# Nanobody design against a bacterial toxin

Target, a bacterial toxin: MDYYKWNKEKNERLKTERGISFEQLTMHVERGDLLDIVTHSNQSKYPNQQVLVVEINNYVYLVPFIENENGKFLKTIIPSRKATRNYLGGKNGKNDTR

Starting nanobody binder, numbered sequentially like the target: QVQLVESGGGLVQAGGSLRLSCAASGRIDDDYGIGWFRQAQGKEREFVATISLFDGDTYYTNSVKGRFTISRDDATNTVYLQMNSLKPEDTAIYYCAAILLQKNDYSTDYSLYNYWGQGTQVTVSS

A model of the two together, with the target as the first chain:
Amino acid sequence: MDYYKWNKEKNERLKTERGISFEQLTMHVERGDLLDIVTHSNQSKYPNQQVLVVEINNYVYLVPFIENENGKFLKTIIPSRKATRNYLGGKNGKNDTR
Amino acid sequence: QVQLVESGGGLVQAGGSLRLSCAASGRIDDDYGIGWFRQAQGKEREFVATISLFDGDTYYTNSVKGRFTISRDDATNTVYLQMNSLKPEDTAIYYCAAILLQKNDYSTDYSLYNYWGQGTQVTVSS
């Protein structure tokens, strides 16, 4: 099992502003909803960050993190239209259109 | 906590081009999208284009597709709007704005944007 950590104040803002928490996110990872782990798209600004690609309720969330020997420090949870198209999309991708 | 400054507006003949810049500073990070809106005299602000600062995903209103390109400089927190094939109906004050990235398409609704620049005038003569 991976060991997850995060900033508590950031987690409260995510709950308020996005209706999602790191606890909910990690529960989905443990249930097998982790679709991929990729490198951060902005390598010039964040050269050592990776991103969890997680499905929650037919939508894809991107979770940048830093990893060390003690586990993964999760930075934020970002809903992504692009990743939803790319990982769930095409012919059967469903989002707010329904 | 976020400051936005537009530049690059001006007077241009129809068919011409302009490049607008939006310099973002303060507590802005990859959690945000940057959008461009415009307001012609006597009309409401309307959505033009948006870009995610996280993954670079873009979205455009139909009337500018193929003519306008939104882009970002990952190193400097600057977002650009390259406007080609300009028409008199593109005349407006152009604003950049910042919004926390959300699940929905609310990024086209100007009332949901939390931070706004002062605007830059674009005038396209016929």
């Amino acid at each position: 099992m991976d060991y997850y950590k995060w900033n508590k104040e950031k987690n409260e803002r995510l709950k308020t502003e996005r209706g999602i928490s790191f606890e909910q996110l990690t529960m989905h990872v443990e249930r097998g909803d982790l679709l991929d782990i990729v490198t951060h798209s902005n390598q010039s600004k964040y050269p050592n960050q990776q991103v969890l690609v997680v499905e929650i309720n037919n939508y894809v969330y991107l979770v940048p993190f830093i990893e060390n020997e003690n586990g993964k420090f999760l930075k934020t949870i970002i809903p992504s239209r692009k990743a939803t198209r790319n990982y769930l999309g095409g012919k059967n991708g469903k989002n707010d259109t329904r | 906590q976020v400051q936005l400054v537009e530049s690059g507006g001006g007077l241009v003949q129809a068919g011409g081009s302009l490049r607008l810049s939006c310099a973002a500073s303060g507590r802005i990070d990859d959690d945000y999208g940057i959008g461009w809106f415009r307001q012609a005299q006597g009309k409401e602000r309307e959505f033009v284009a948006t870009i995610s600062l996280f993954d670079g995903d873009t979205y455009y209103t139909n009337s500018v597709k193929g003519r306008f390109t939104i882009s970002r400089d990952d190193a400097t927190n600057t977002v650009y709007l390259q406007m080609n094939s300009l028409k008199p109906e593109d005349t407006a004050i152009y604003y950049c704005a910042a919004i926390l990235l959300q699940k929905n398409d609310y990024s086209t609704d100007y009332s949901l944007y939390n931070y706004w620049g002062q605007g830059t005038q674009v005038t396209v003569s016929s």

All structures and outcomes here are computed, with each swap judged by its predicted effect on the interface and never by experiment.

## Round 1

Q: What happens with three binder swaps, D to S at position 30 and D to L at position 31 in CDR1, plus Y to V at position 59 in CDR2?

A: The variant scores far below the starting design and cannot be placed reliably on the toxin. Originally, binder D30 rests against target Y46, D31 forms salt bridges with target K10 and R18, and binder Y59 grazes target R81. Losing the D31 charge is a plausible cause, but this round cannot separate the swaps.

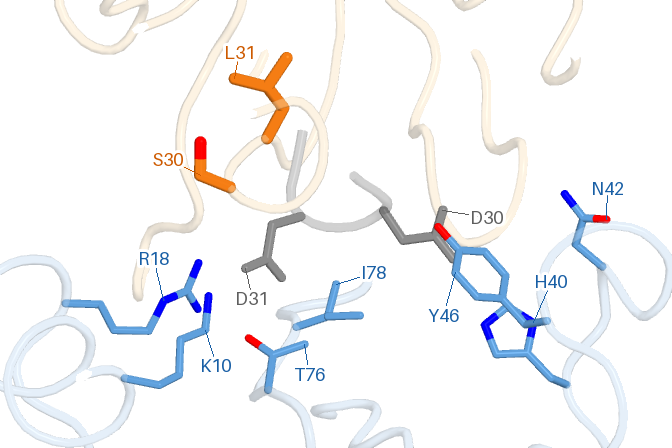
The swaps at binder positions 30 and 31, with old side chains in gray, new ones in orange and target residues, including K10, R18 and Y46, in blue. Here and below, any dashes link polar atoms that lie close in one sampled model; the text goes by what most predictions agree on, which may be fewer bonds.

## Round 2

Q: What does D to L at position 31 do alone?

A: It is predicted to destabilize the complex severely, again leaving no dependable binding arrangement. Besides its salt bridges, binder D31 makes hydrogen bonds to target T76 and R18, the latter involving backbone. Leucine's side chain can neither pair with a charge nor accept a hydrogen bond, which probably makes it a poor fit here.

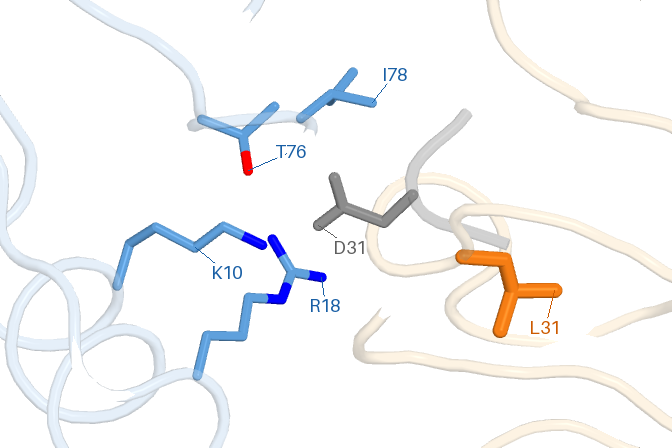
D to L at binder position 31, with target K10, R18, T76 and I78.

## Round 3

Q: How does the binder fare with R to M at position 27 (CDR1), D to G at position 55 (CDR2) and K to Y at position 103 (CDR3)?

A: It ranks far worse. Methionine removes a positive charge near target R13, and binder Y103 keeps the contact with target Y59 while adding a backbone hydrogen bond. However, G55 only brushes target S41, whereas D55 hydrogen-bonds to target S80 and K82. The binder moves, and its D57 switches salt-bridge partners from target R85 to K82. The losses at position 55 may outweigh any gains.

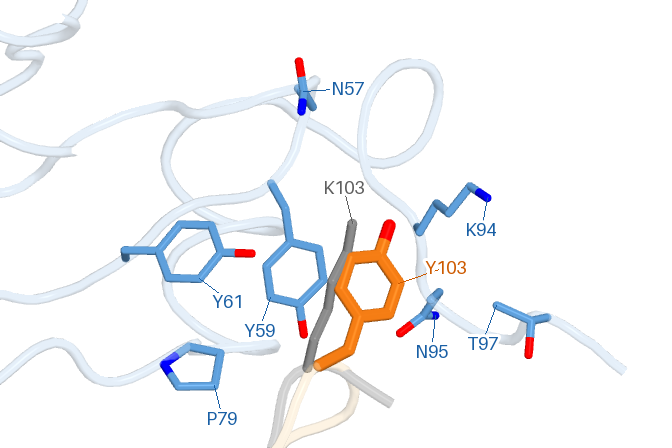
K to Y at binder position 103, with target residues including Y59, Y61 and P79.

## Round 4

Q: What if D to L at position 31 comes with D to E at position 29 (CDR1) and L to F at position 100 (CDR3)?

A: This combination is predicted to be strongly deleterious, and its placement is uncertain. In the starting design, binder D29 has no lasting partner and L100 lies against target E17. Leucine at position 31 is enough for such a drop, so we learn only that the other swaps do not rescue it.

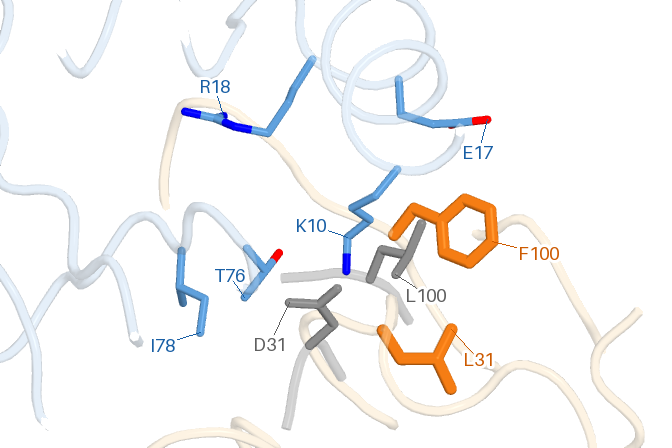
D to L at binder position 31 and L to F at position 100, with target K10, E17, R18, T76 and I78.

## Round 5

Q: What is the effect of D to N at position 57, in CDR2?

A: The variant scores below the starting design. Binder D57 leans on target K82 and forms a salt bridge with R85, while asparagine holds neither. The binder also repositions, and its D55 loses the hydrogen bond to target S80. Since asparagine is similar in shape but neutral, the negative charge seems to be what suits this basic helix.

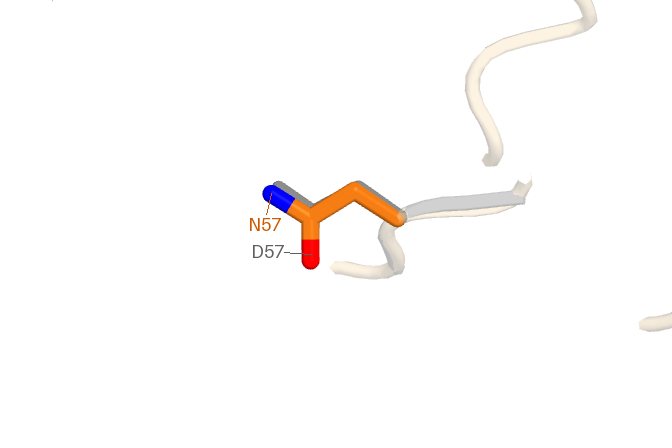
D to N at binder position 57, with the old binder laid onto the new pose and no target residue near enough to draw.

## Round 6

Q: And D to T at position 55?

A: This swap is predicted to destabilize the complex greatly. Binder T55 merely skims target L62, giving up the hydrogen bonds to S80 and K82. As in round 3, binder D57 trades target R85 for K82, and Q102 loses its bond to the backbone of target E17. Aspartate at position 55 thus appears to help hold other contacts in place.

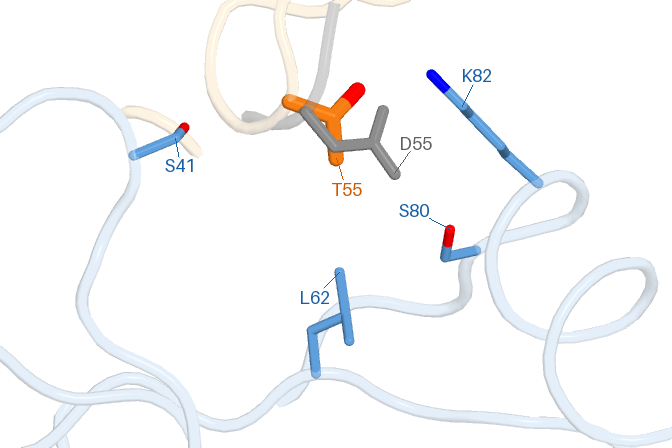
D to T at binder position 55, with target S41, L62, S80 and K82.

## Round 7

Q: In CDR3, what follows from L to E at position 101 with D to Q at position 105?

A: The pair is predicted to be neutral, and the starting sequence remains the working design. Binder E101 keeps the backbone hydrogen bond to target R18 but loses leucine's contact with I78. Binder Q105 only grazes target R81, where aspartate makes a salt bridge. Unless the swaps offset each other, that bridge seems dispensable.

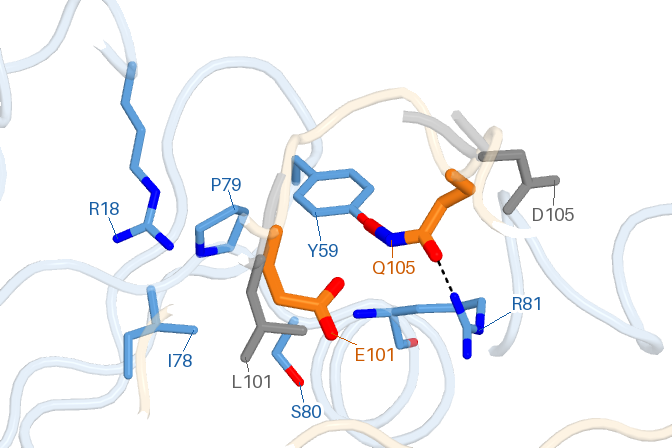
L to E at binder position 101 and D to Q at position 105, with target residues including R18, I78 and R81.

## Round 8

Q: What comes of D to Q at position 31 together with D to Y at position 57?

A: The design ranks far worse, with no trustworthy docking. The swaps remove the acids facing target K10 and R18 on one side and R85 on the other. Glutamine can hydrogen-bond but cannot form a salt bridge, although its share of the drop is unknown.

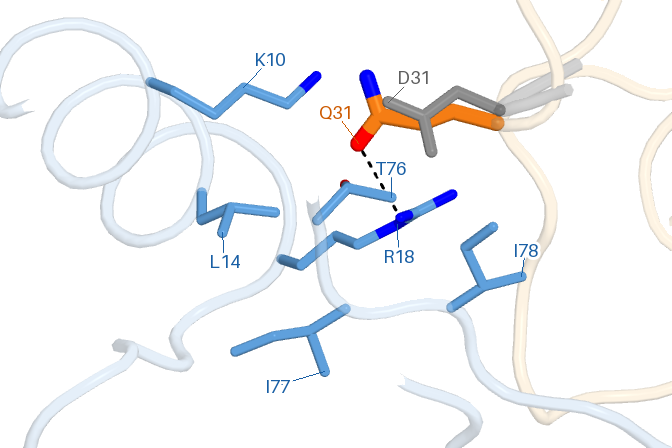
D to Q at binder position 31, with target residues including K10, R18 and T76.

## Round 9

Q: How does the design respond to F to L at position 54 (CDR2) and Y to E at position 110 (CDR3)?

A: It scores above the start and becomes the working design, carrying both swaps. Binder F54 covers target H40, V51, L62, P64 and I78. The smaller leucine keeps L62 and I78 and adds a backbone hydrogen bond to target S41. Binder framework residues R72 and D74 gain hydrogen bonds to target S41 and N42, respectively.

Leucine may let the binder settle closer to this loop. Position 110 stays out of contact, but an indirect contribution cannot be excluded.

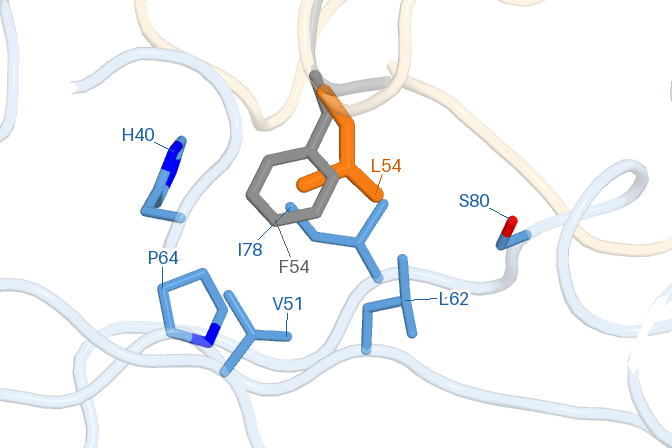
F to L at binder position 54, with target residues including H40, L62, P64 and I78.

## Round 10

Q: What about D to N at position 55 with D to K at position 57?

A: Together they are predicted to be highly deleterious, and the binder finds no convincing position. In the working design, D55 bonds to target S80 and K82, while D57 pairs with target R81 and R85. Neutralizing one acid and reversing the other's charge probably turns attraction to this helix into repulsion.

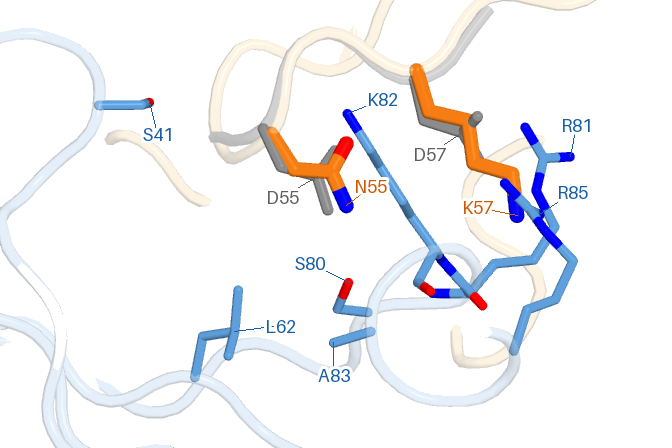
D to N at binder position 55 and D to K at position 57, laid onto the earlier pose, with target residues including S80, R81, K82 and R85.

## Round 11

Q: Suppose L to F at position 54 is paired with Q to Y at position 102, in CDR3?

A: The result scores far below the working design. Binder F54 reaches target H40 and P64 again, but the hydrogen bonds from positions 54 and 72 to target S41 disappear. Binder Y102 makes only glancing contact with target E17 and P79, losing glutamine's bond to the E17 backbone. Either swap could contribute.

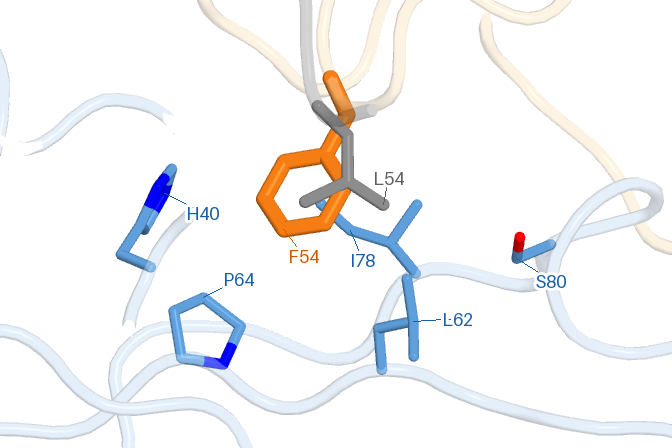
L to F at binder position 54, with target H40, L62, P64, I78 and S80.

## Round 12

Q: What results from I to Y at position 28 (CDR1), D to T at position 55 and Y to F at position 106 (CDR3)?

A: The variant ranks far worse and yields no reliable complex. Beforehand, binder I28 has a backbone hydrogen bond to target K45, D55 holds target S80 and K82, and Y106 has no persistent contact. Given round 6, threonine at position 55 is the likeliest cause.

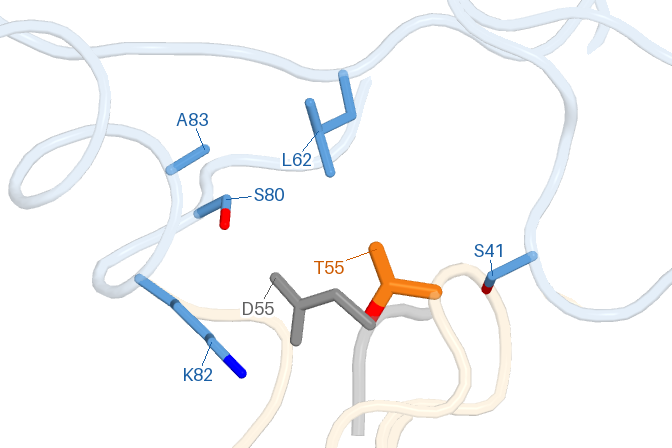
D to T at binder position 55, with target residues including S80 and K82.

## Round 13

Q: What do N to D at position 104, L to R at position 112 and N to S at position 114, all in CDR3, bring?

A: They are predicted to stabilize the complex, and all three join the working design. Binder N104 hardly reaches target Y59, whereas D104 sits against it and makes a backbone hydrogen bond. Positions 112 and 114 have no stable contacts before or after. A closer fit to the target's Y59 strand may explain the gain, though no swap is tested alone.

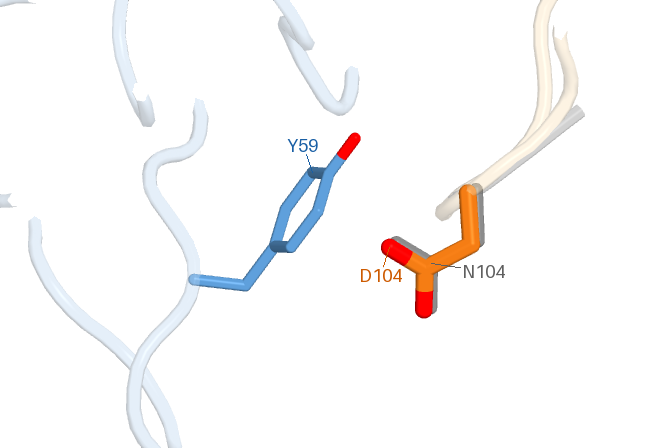
N to D at binder position 104, with target Y59.

## Round 14

Q: Does Y to N at position 106 make a difference?

A: The variant ranks about level with the working design, so tyrosine stays. Binder Y106 now lies against target R81, and asparagine lets that contact go, while binder L54 picks up target H40. The ring's contact may matter little, or the gain elsewhere may compensate.

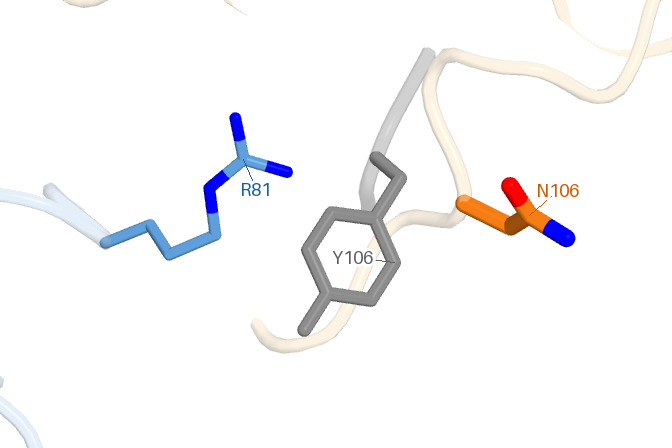
Y to N at binder position 106, with target R81.

## Round 15

Q: What does S to A at position 52, in CDR2, do?

A: It is predicted to be beneficial and enters the working design. Neither side chain makes sustained contact with the toxin. Nearby binder L54, however, gains target H40 and P64, while binder L101 loses target I78. Removing the hydroxyl may let CDR2 seat its leucine better, an indirect effect that the contacts only suggest.

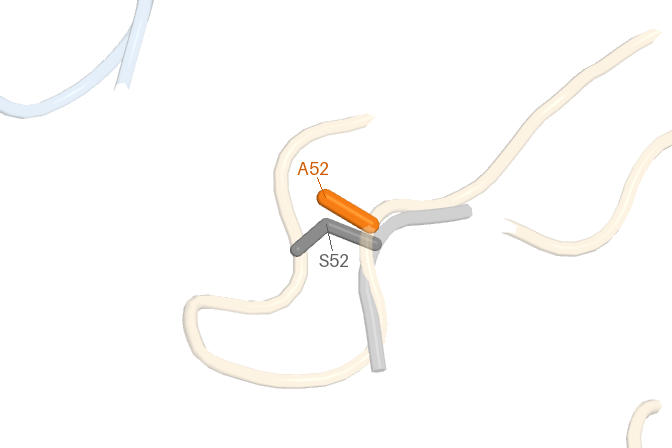
S to A at binder position 52, with no target residue near enough to draw.

## Round 16

Q: How does L to P at position 54 turn out?

A: It scores far below the working design. Binder L54 touches target H40, L62, P64 and I78 and has a backbone hydrogen bond to S41. Proline keeps only I78, and neighboring binder D55 loses its contact with target L62. Proline's short reach and constrained backbone, which lacks an amide hydrogen, are likely reasons.

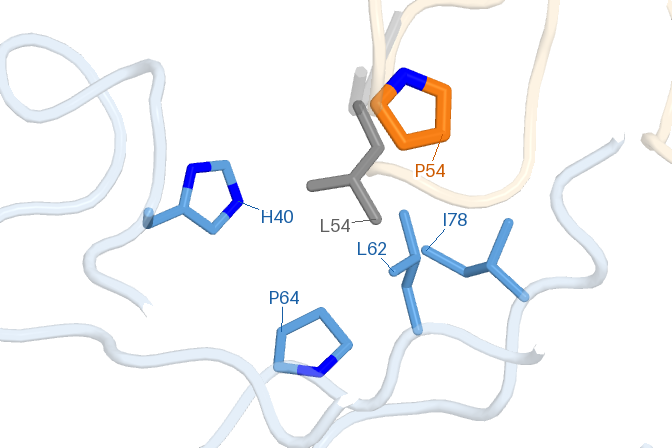
L to P at binder position 54, with target H40, L62, P64 and I78.

## Round 17

Q: What is the outcome of D to Y at position 57 by itself?

A: It ranks worse than the working design. Binder Y57 rests against target R81 and K82, but aspartate's salt bridges to R81 and R85 are gone. Together with the asparagine result, this suggests that neither bulk nor polarity replaces the negative charge.

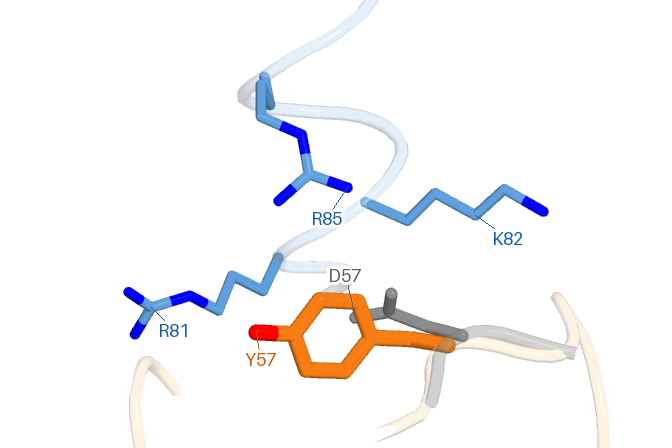
D to Y at binder position 57, with target R81, K82 and R85.

## Round 18

Q: What if D to Y at position 57 is combined with D to Q at position 29?

A: The pair is predicted to destabilize the complex sharply. Binder Y57 again lacks the salt bridges and now touches only target K82. Binder D29 brushes target Y46, Q29 brushes K45 and Y46, and neighboring binder D30 loses its contact with Y46. The drop exceeds that of round 17, so glutamine seems to add a cost that these light contacts do not fully explain.

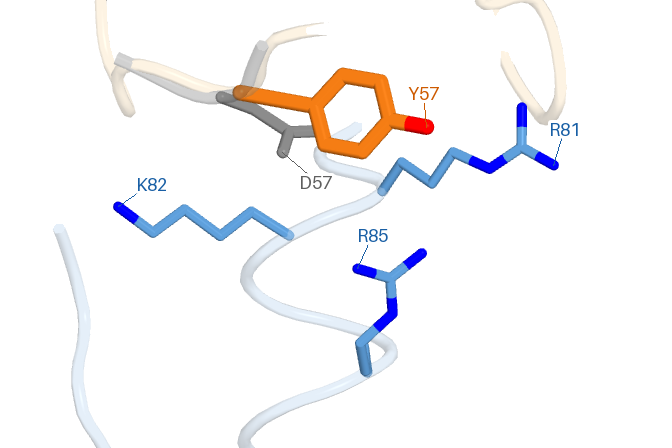
D to Y at binder position 57 in the double swap, with target R81, K82 and R85.

## What the predictions favor

The best design is the one from round 15, which ranks far better than the start and has a confidently predicted interface. It carries A52, L54, D104, E110, R112 and S114.

Its sequence: QVQLVESGGGLVQAGGSLRLSCAASGRIDDDYGIGWFRQAQGKEREFVATIALLDGDTYYTNSVKGRFTISRDDATNTVYLQMNSLKPEDTAIYYCAAILLQKDDYSTDESRYSYWGQGTQVTVSS

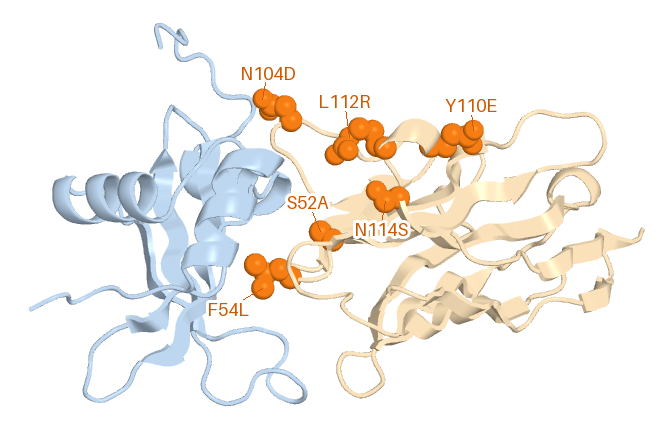
The whole final complex, with the target in pale blue, the binder in pale orange and side chains that differ from the start as orange spheres.

Above all, the predictions favor acidic side chains facing the toxin's basic helices. Binder D31 pairs with target K10 and R18, D55 hydrogen-bonds to target S80 and K82, and D57 pairs with target R81 and R85. Every variant that replaces one of these aspartates ranks worse.

At binder position 54, they favor a medium-sized hydrophobic side chain against target H40, L62, P64 and I78, with a backbone free to bond to S41. Leucine serves best among those tried, supported by alanine at position 52. In CDR3, the best design keeps binder Q102 bonded to the target's E17 backbone and D104 bonded to target Y59, although neither is tested alone. Binder positions 101, 105 and 106 appear more tolerant.

The swaps to avoid, by these predictions, are those that put proline at binder position 54 or remove the negative charge at position 31, 55 or 57.